# A minibinder against the sheet edge and helices of a plant cytochrome P450

The surface that the binder covers on this cytochrome P450, a protein from flowering plants (Mesangiospermae), combines the exposed edge of a β-strand, a largely nonpolar patch on the neighbouring helices, and the end of the chain. Everything said here about binding, whether contact or outcome, derives from computed structures rather than measurement.

Target sequence: MALILGGTDTTTATLTWALSLLLNNHEVLRKVQQELDLQVGRERLVEESDMKHLVYFHAVIKETMRLYPAAPLSVPHESIEDCTLAGYHVPVGTRLIVNLPKLHRDPHVWSDPNEFQPERFLRSHKDVDVRGQNFEYIPFGSGRRVCPGISFALQVMQLTLATLLHAFEISTPANEPVDMTEKAGQTNLKATPLEVHLTPRLNVQAYA

Starting binder, 72 residues: MSKLNGRIHIPSRDEDGNPLTFVLVYRDKKGHLKFVFYHEKEKRYLVYRYSPEEIALYLTRKVKSLSELDIQ

The two are predicted to dock like this:
Amino acid sequence: MALILGGTDTTTATLTWALSLLLNNHEVLRKVQQELDLQVGRERLVEESDMKHLVYFHAVIKETMRLYPAAPLSVPHESIEDCTLAGYHVPVGTRLIVNLPKLHRDPHVWSDPNEFQPERFLRSHKDVDVRGQNFEYIPFGSGRRVCPGISFALQVMQLTLATLLHAFEISTPANEPVDMTEKAGQTNLKATPLEVHLTPRLNVQAYA
Amino acid sequence: MSKLNGRIHIPSRDEDGNPLTFVLVYRDKKGHLKFVFYHEKEKRYLVYRYSPEEIALYLTRKVKSLSELDIQ
């Protein structure tokens, strides 16, 4: 359990933002649940071995982290060689702090930058990776400064979200739109804590 | 023919009003779903275990500590 909990603040924030976005975007929620039903079926719970087949699900996660990066100000980066950034020369040794919400919403990079459109990662941005290989999308930083525990924490968060979406119909107690207000801080937390009801949606043998 | 008719509430606070953070869910070796929460005040993790039958009971119980359901 302690090993699972490394990086918990950022992964729980991402999980909360993903659920909140899906609760406000029912067509996307329907599509991801349809993918889970198609790939896994309704006779068992989703497992880690299924995750590689969930293309739309991963697009949802990428889009969540684009709009609501859990660590909105990246750790300081220092260039190891001269480079060009947004048309400006950056000498070796320059320290950079990246404003991820601004980077991830740049209209020169992203069409409809404030819209929740997982489909962008199926088409125009299909080669973009959370490991920071593309500077325009670095939800966990880039290069050698990528968090060492990111792969495990991401896998845990992904399986948790897939399990919730596959096994349960998810609703809010008031059945109202979810408040997407952000709380200032090192971790980009939702200002209003999310509470949900989970109603089983699979065949009963799936839970045995 | 068999259905699960209950609801699970994922709260943001315990019965005393202390903040809880939902962390993850996974299935253990016995097939039970485990819901893990972080108790912000006590700085420790709570594990909450459900069988299919217990899923229905979560919505009808007064849950002071989610660890009450983590037997074995």
């Amino acid at each position: 359990m302690a090993l699972i909990l490394g990086g918990t603040d950022t992964t729980t924030a991402t999980l909360t933002w993903a659920l909140s976005l899906l609760l406000n975007n029912h067509e996307v929620l329907r599509k991801v649940q349809q993918e889970l039903d198609l790939q896994v079926g309704r006779e068992r719970l989703v497992e880690e071995s299924d995750m590689k087949h969930l293309v739309y699900f991963h697009a949802v996660i990428k889009e969540t982290m684009r709009l609501y990066p859990a660590a909105p100000l990246s750790v300081p980066h220092e260039s190891i060689e001269d480079c060009t950034l947004a048309g400006y020369h950056v000498p070796v040794g320059t320290r950079l702090i990246v404003n991820l919400p601004k980077l991830h919403r740049d209209p020169h990079v992203w069409s409809d930058p404030n819209e929740f459109q997982p489909e962008r990662f199926l088409r125009s941005h299909k080669d973009v990776d959370v490991r920071g290989q593309n500077f325009e999308y670095i939800p966990f930083g880039s290069g050698r400064r990528v968090c060492p525990g990111i792969s495990f924490a991401l896998q845990v968060m992904q399986l948790t979200l897939a399990t919730l979406l596959h096994a349960f119909e998810i609703s809010t107690p008031a059945n109202e739109p979810v408040d997407m207000t952000e709380k200032a801080g090192q971790t980009n937390l939702k200002a209003t804590p999310l509470e949900v009801h989970l109603t089983p949606r699979l065949n009963v043998q799936a839970y045995a | 023919m068999s259905k699960l008719n209950g609801r699970i509430h994922i709260p943001s606070r315990d019965e005393d009003g202390n903040p809880l953070t939902f962390v993850l869910v996974y299935r253990d070796k016995k097939g039970h779903l485990k819901f893990v929460f972080y108790h912000e005040k006590e700085k420790r993790y709570l594990v909450y275990r459900y069988s299919p039958e217990e899923i229905a009971l979560y919505l009808t119980r007064k849950v002071k500590s989610l660890s009450e359901l983590d037997i074995q």

Initially, binder Ile8 and Ile10 form backbone hydrogen bonds with target Leu198 and Val196. Binder Phe22 and Val25 cover target Thr160 and Leu164, binder Leu33 and Phe35 meet target Phe168, and binder Ile55 rests on target Pro200 and Tyr207. All mutations are in the binder, and each mutant is compared with the template, the best design up to that point.

## The paired strand and its surroundings

Changing isoleucine 10 to leucine and leucine 46 to tyrosine gives a better predicted binder, which becomes the template. Leu10 keeps the backbone bond to target Val196 and the packing against target Val196 and Leu198, while position 46 has no stable contact in either form. Leucine may fit the nonpolar surface better, but the unchanged contacts do not explain the gain.

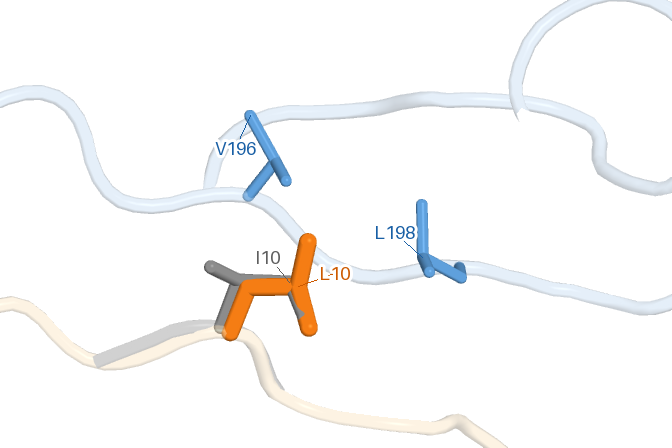
Isoleucine 10 to leucine beside target Val196 and Leu198, with the old side chain gray, the new one orange and target residues blue. Here and below, any dashes link polar atoms that lie close in one sampled model; the text follows the consensus of the predictions, so the two can differ.

Arginine 7 to serine, proline 11 to serine and glutamate 53 to lysine are together expected to help, and all are carried forward. Arg7 lay against target His197, whereas Ser7 hydrogen-bonds to target Thr199; Ser11 and Lys53 make no lasting contact. The binder shifts, bringing its Phe35 onto target Leu164 and its Tyr50 onto target Phe168 and Tyr207. This aromatic packing may outweigh the hydrogen bonds lost at target Glu195.

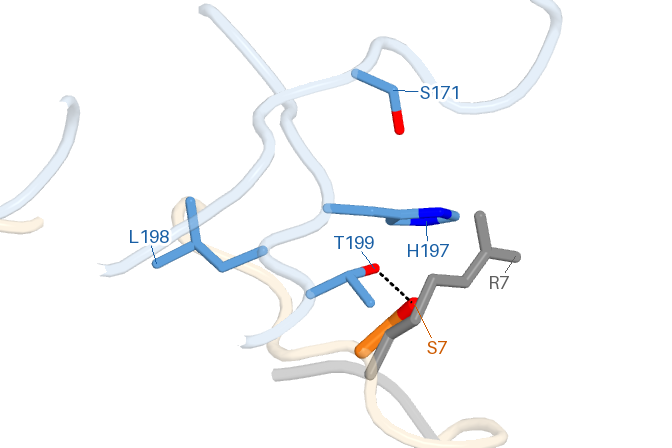
Arginine 7 to serine, with target His197, Leu198 and Thr199.

The calculation strongly disfavors leucine 4 to phenylalanine combined with arginine 49 to lysine. In the template, Leu4 has no stable partner and Arg49 only grazes target Ala208. The mutant cannot be placed reliably on the target, so its contacts offer no explanation.

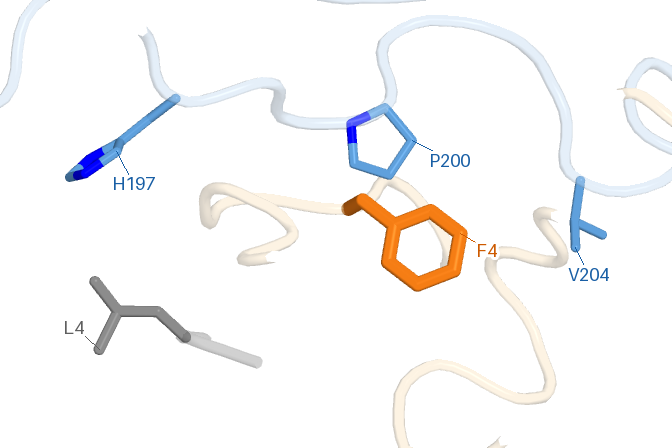
Leucine 4 to phenylalanine, superimposed on the template's pose near target His197, Pro200 and Val204.

With isoleucine 55 to valine and tyrosine 58 to arginine, the design is predicted to bind far better and becomes the template. The smaller Val55 still sits on target Pro200, and neither residue at 58 engages the target steadily. In a shifted pose, binder His9 regains its hydrogen bond to target Glu195 and binder Leu10 its contact with target Leu198, although binder Val25 leaves target Thr163. Trimming position 55 may let the paired strands settle, but neither mutation is tested alone.

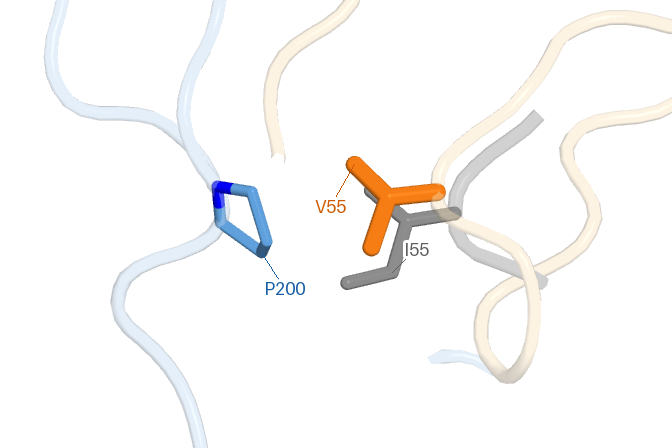
Isoleucine 55 to valine, next to target Pro200.

## The helical patch

A mutant carrying serine 11 to tyrosine, valine 25 to serine and valine 55 to leucine is a far poorer predicted binder. Ser25 retains the backbone hydrogen bond to target Thr160 but loses valine's packing on target Thr160 and Leu164, plausibly because a small polar group covers this patch badly. Tyr11 merely brushes the target, Leu55 stays on target Pro200, and binder His9 loses target Glu195.

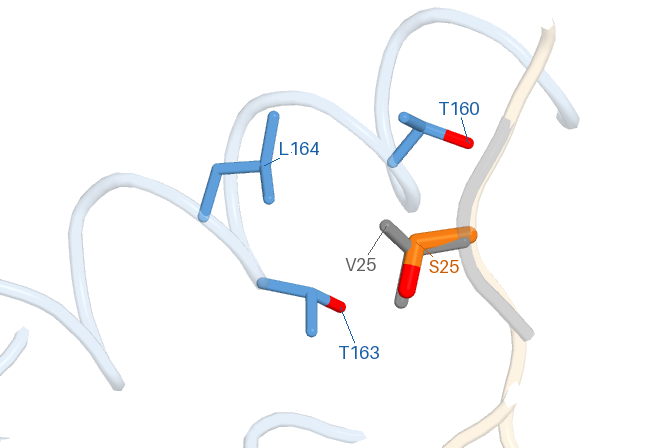
Valine 25 to serine, with target Thr160, Thr163 and Leu164.

Serine 7 to tyrosine, phenylalanine 22 to leucine and arginine 27 to glutamine are jointly expected to hurt greatly. Phe22 spans target Leu15, Thr160 and Leu164, while the smaller leucine hardly reaches the helices. Neutral Gln27 keeps target Leu45 but forfeits the salt bridge to target Glu47, and Tyr7 lies on target His197 instead of Thr199. The binder moves and both backbone bonds to the target strand disappear, so several losses probably contribute.

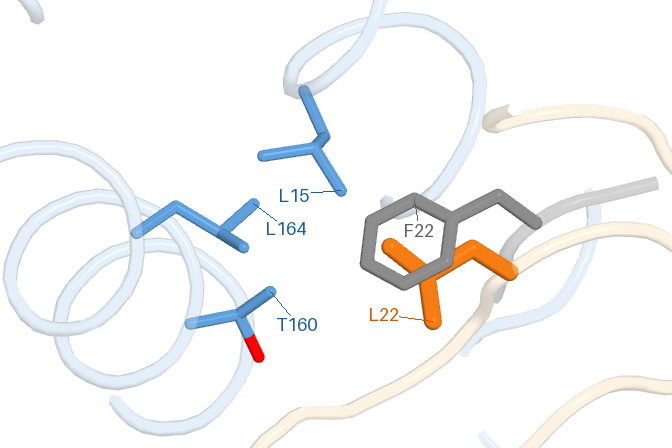
Phenylalanine 22 to leucine, with target Leu15, Thr160 and Leu164.

## The binder's amino terminus and the polar side of the strand

Histidine 9 to proline with histidine 39 to asparagine leaves predicted binding about the same, and the template is retained. His9 hydrogen-bonds to target Glu195 and lies against target His197, whereas Pro9 only skims the strand. Binder Ser12 also loses its bonds to target Glu195, and position 39 has no steady contact either way. These polar contacts therefore seem dispensable.

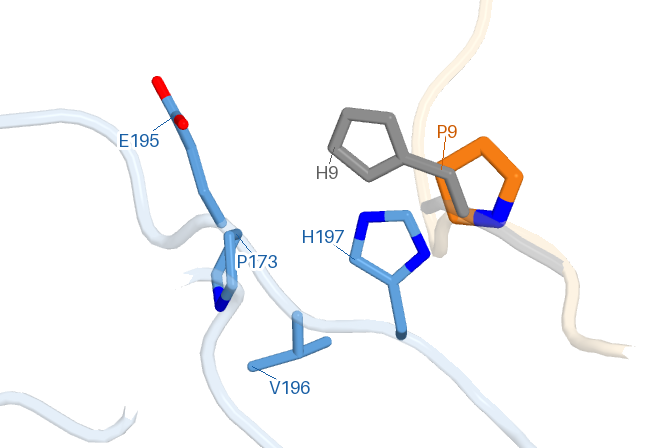
Histidine 9 to proline, with target Glu195, Val196 and His197.

The calculation is indifferent to lysine 3 to leucine, leucine 4 to glycine and valine 23 to isoleucine, which are not kept. Leu3 gains a contact with target His197, Gly4 remains unengaged, and Ile23 touches target Thr8, Thr12 and Leu15 as lightly as valine does. The added contact at the rim appears to be worth little.

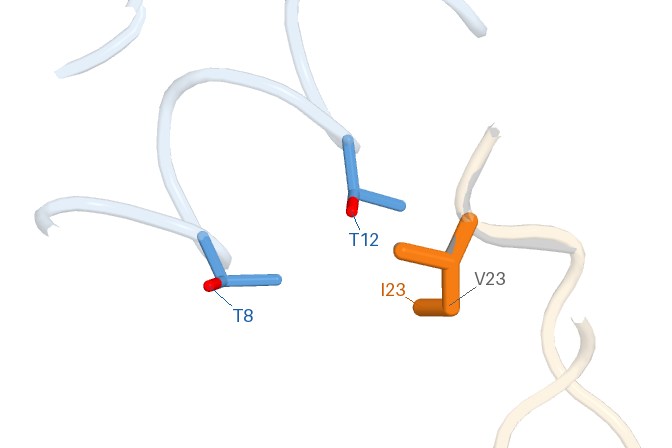
Valine 23 to isoleucine, near target Thr8 and Thr12.

Pairing methionine 1 to glutamine with lysine 3 to leucine yields a poorer predicted binder. Neither position holds the target before or after, yet the pose changes: binder Ile8 loses its packing on target Leu198 and forms backbone bonds with target Met1 and Ala2. That rearrangement may be the cost, though its cause is unclear.

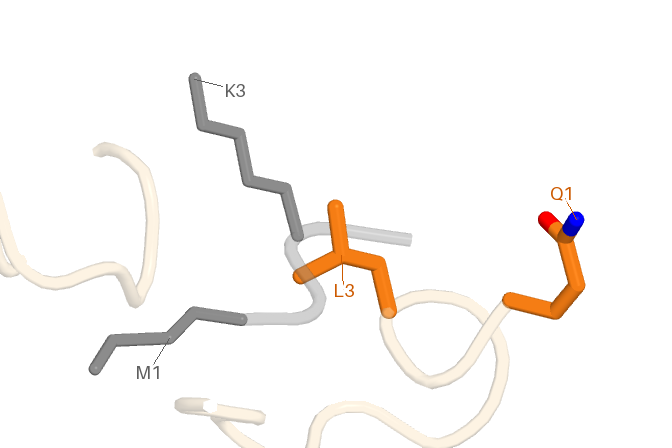
Methionine 1 to glutamine and lysine 3 to leucine, with the template superimposed on the mutant's pose.

Lysine 3 to leucine, histidine 9 to proline and alanine 56 to glutamate make little predicted difference, so the template stands. Pro9 again gives up the bond to target Glu195, and position 56 has no stable partner. Leu3 takes over packing on target His197, although the earlier proline mutant suggests that no such compensation is needed.

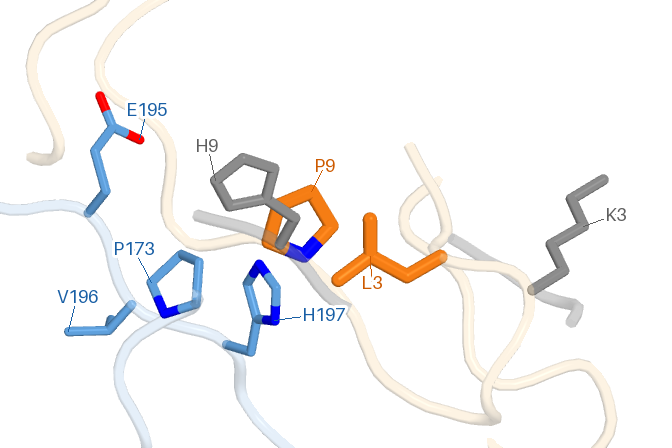
Histidine 9 to proline and lysine 3 to leucine, with target Glu195, Val196 and His197.

## Around the two ends of the target chain

The combination of valine 23 to isoleucine and histidine 32 to tyrosine is disfavored by the calculation. Both positions remain marginal, Ile23 near target Leu15 and Tyr32 near target Tyr207 and Ala208, but binder Ile8 loses its packing on target Leu198. Since Ile23 was tolerated in another combination, Tyr32 is the likelier cause, though this is not established.

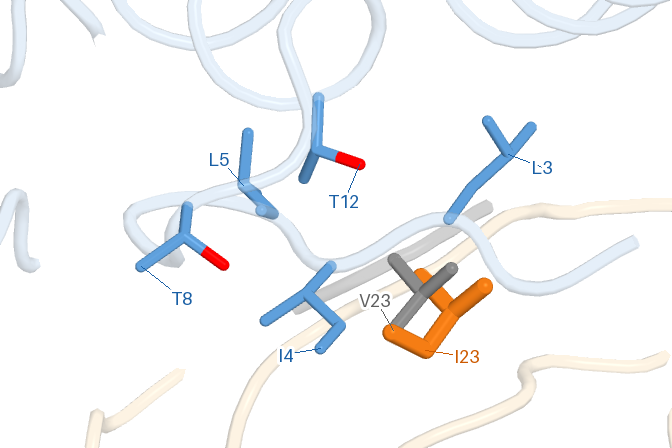
Valine 23 to isoleucine, with target Leu5, Thr8 and Thr12.

After isoleucine 8 to tryptophan, leucine 24 to glutamate and tyrosine 50 to tryptophan, binding is predicted to be far worse. Trp8 loses both the backbone bond and the packing with target Leu198. Glu24 brings a charge to the helical patch and contacts target Thr160 instead of Val156, while Trp50 keeps target Tyr207 but trades target Phe168 for Pro200. Extra bulk and misplaced charge could each drive the accompanying shift in pose.

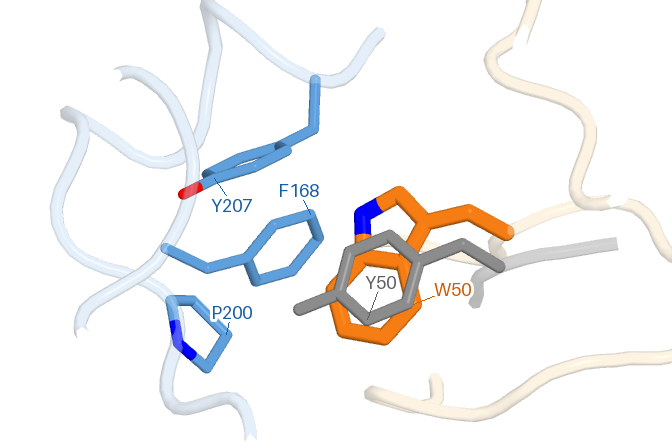
Tyrosine 50 to tryptophan, with target Phe168, Pro200 and Tyr207.

Serine 7 to tyrosine, glycine 31 to methionine and valine 55 to tryptophan are strongly disfavored by the calculation. Tyr7 and Trp55 keep their respective target partners, Thr199 and Pro200, while Met31 loses glycine's faint contact with the end of the target. The binder is displaced and its Leu10 no longer bonds to target Val196, as though the large rings prise the strands apart.

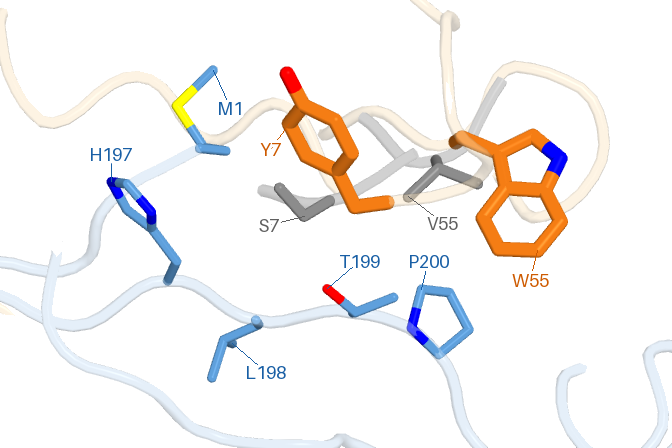
Serine 7 to tyrosine and valine 55 to tryptophan, along target His197 to Pro200.

## The strand edge and its flanking loops

Lysine 3 to leucine together with alanine 56 to glutamate is expected to hurt. Neither site contacts the target steadily in either design, although binder His9 and Ser12 stop packing against target Glu195. Similar losses are tolerated elsewhere, so the contacts leave this result unexplained.

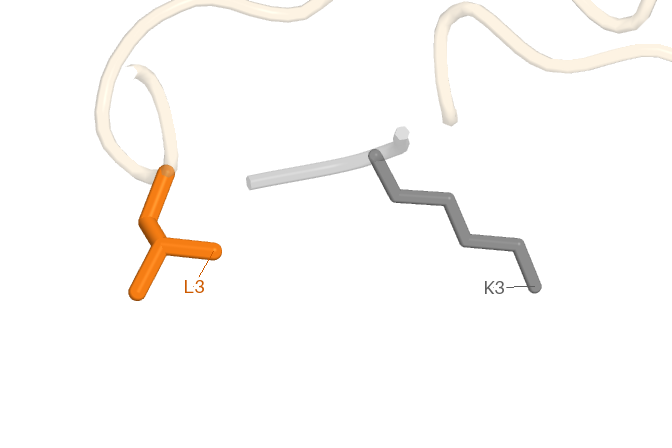
Lysine 3 to leucine, with the template overlaid on the mutant's pose.

When lysine 3 to leucine accompanies histidine 9 to proline, predicted binding is essentially unchanged, and the template remains. Leu3 reaches target His197, Pro9 sits loosely on the strand, and binder Ser12 loses contacts with target Pro193 and Glu195. Once more, this side of the strand seems to tolerate a looser fit.

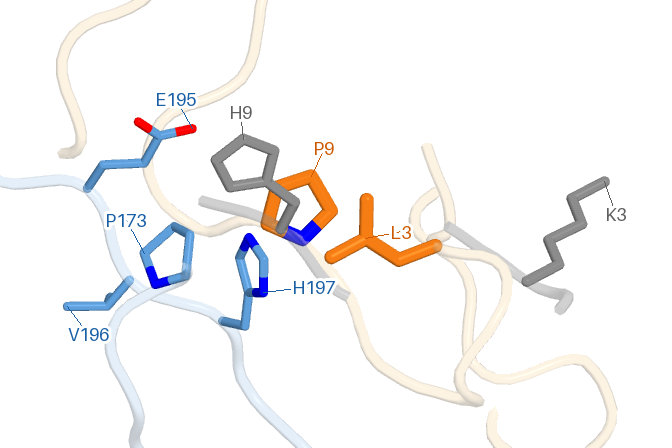
Lysine 3 to leucine and histidine 9 to proline, beside target Pro173, Glu195, Val196 and His197.

Introducing serine 7 to leucine, glycine 31 to alanine and leucine 66 to alanine produces a poorer predicted binder. Leu7 contacts target His197 in place of Thr199, Ala31 stays peripheral, and Ala66 meets target Leu5 where leucine only grazed target Thr8. Binder Leu10 loses its backbone bond to target Val196, as in both Tyr7 mutants, which suggests that bulk at position 7 disturbs strand pairing.

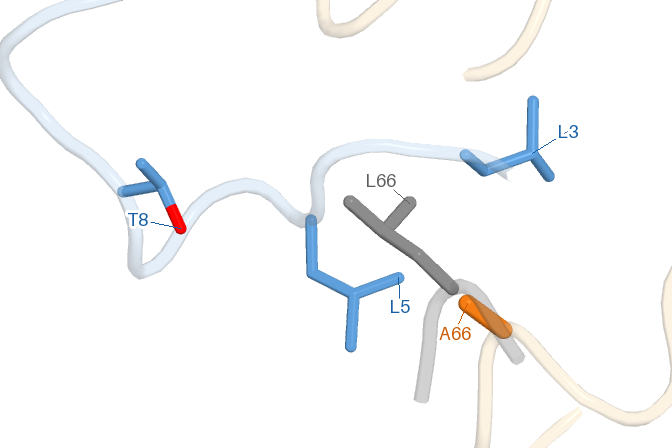
Leucine 66 to alanine, with target Leu3, Leu5 and Thr8.

The mutant with isoleucine 8 to phenylalanine and leucine 10 to phenylalanine is predicted to bind worse. Phe8 still covers target Leu198, and Phe10 extends from target Val196 to target Leu19 and Leu164, but both lose their backbone hydrogen bonds. The rings probably hold the strands too far apart, a cost that the new nonpolar contacts do not repay.

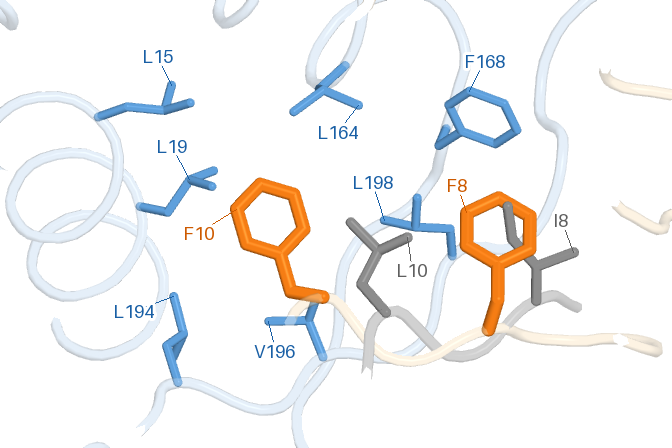
Isoleucine 8 and leucine 10 to phenylalanine, with target Leu19, Leu164, Val196 and Leu198.

## The interface as a whole

The best design carries arginine 7 to serine, isoleucine 10 to leucine, proline 11 to serine, leucine 46 to tyrosine, glutamate 53 to lysine, isoleucine 55 to valine and tyrosine 58 to arginine. It is predicted to bind far better than the starting binder, and its interface is modelled with confidence.

Final sequence: MSKLNGSIHLSSRDEDGNPLTFVLVYRDKKGHLKFVFYHEKEKRYYVYRYSPKEVALRLTRKVKSLSELDIQ

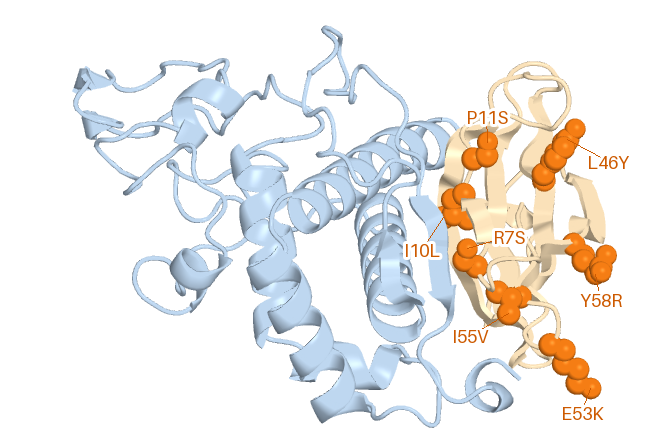
The final complex, with the target pale blue, the binder pale orange and side chains that differ from the start as orange spheres.

The predictions favor a binder that pairs its backbone with target Val196 and Leu198, using medium-sized aliphatic residues such as Ile8 and Leu10. They also favor compact neighbours, with binder Ser7 on target Thr199 and binder Val55 on target Pro200. Over target Thr160 and Leu164, the preferred cover is nonpolar, supplied by binder Phe22 and Val25. Binder Leu33, Phe35 and Tyr50 surround target Phe168, and binder Arg27 offers a positive charge to target Glu47. The polar contacts of binder His9 and Ser12 appear less important.

The calculation disfavors designs with aromatic rings at binder positions 8 and 10, larger residues at 7 and 55, or smaller or more polar residues at 22, 24 and 25. Because the mutations come in groups, these preferences remain inferences, but together they point to preserving the strand pairing and keeping the helical patch covered.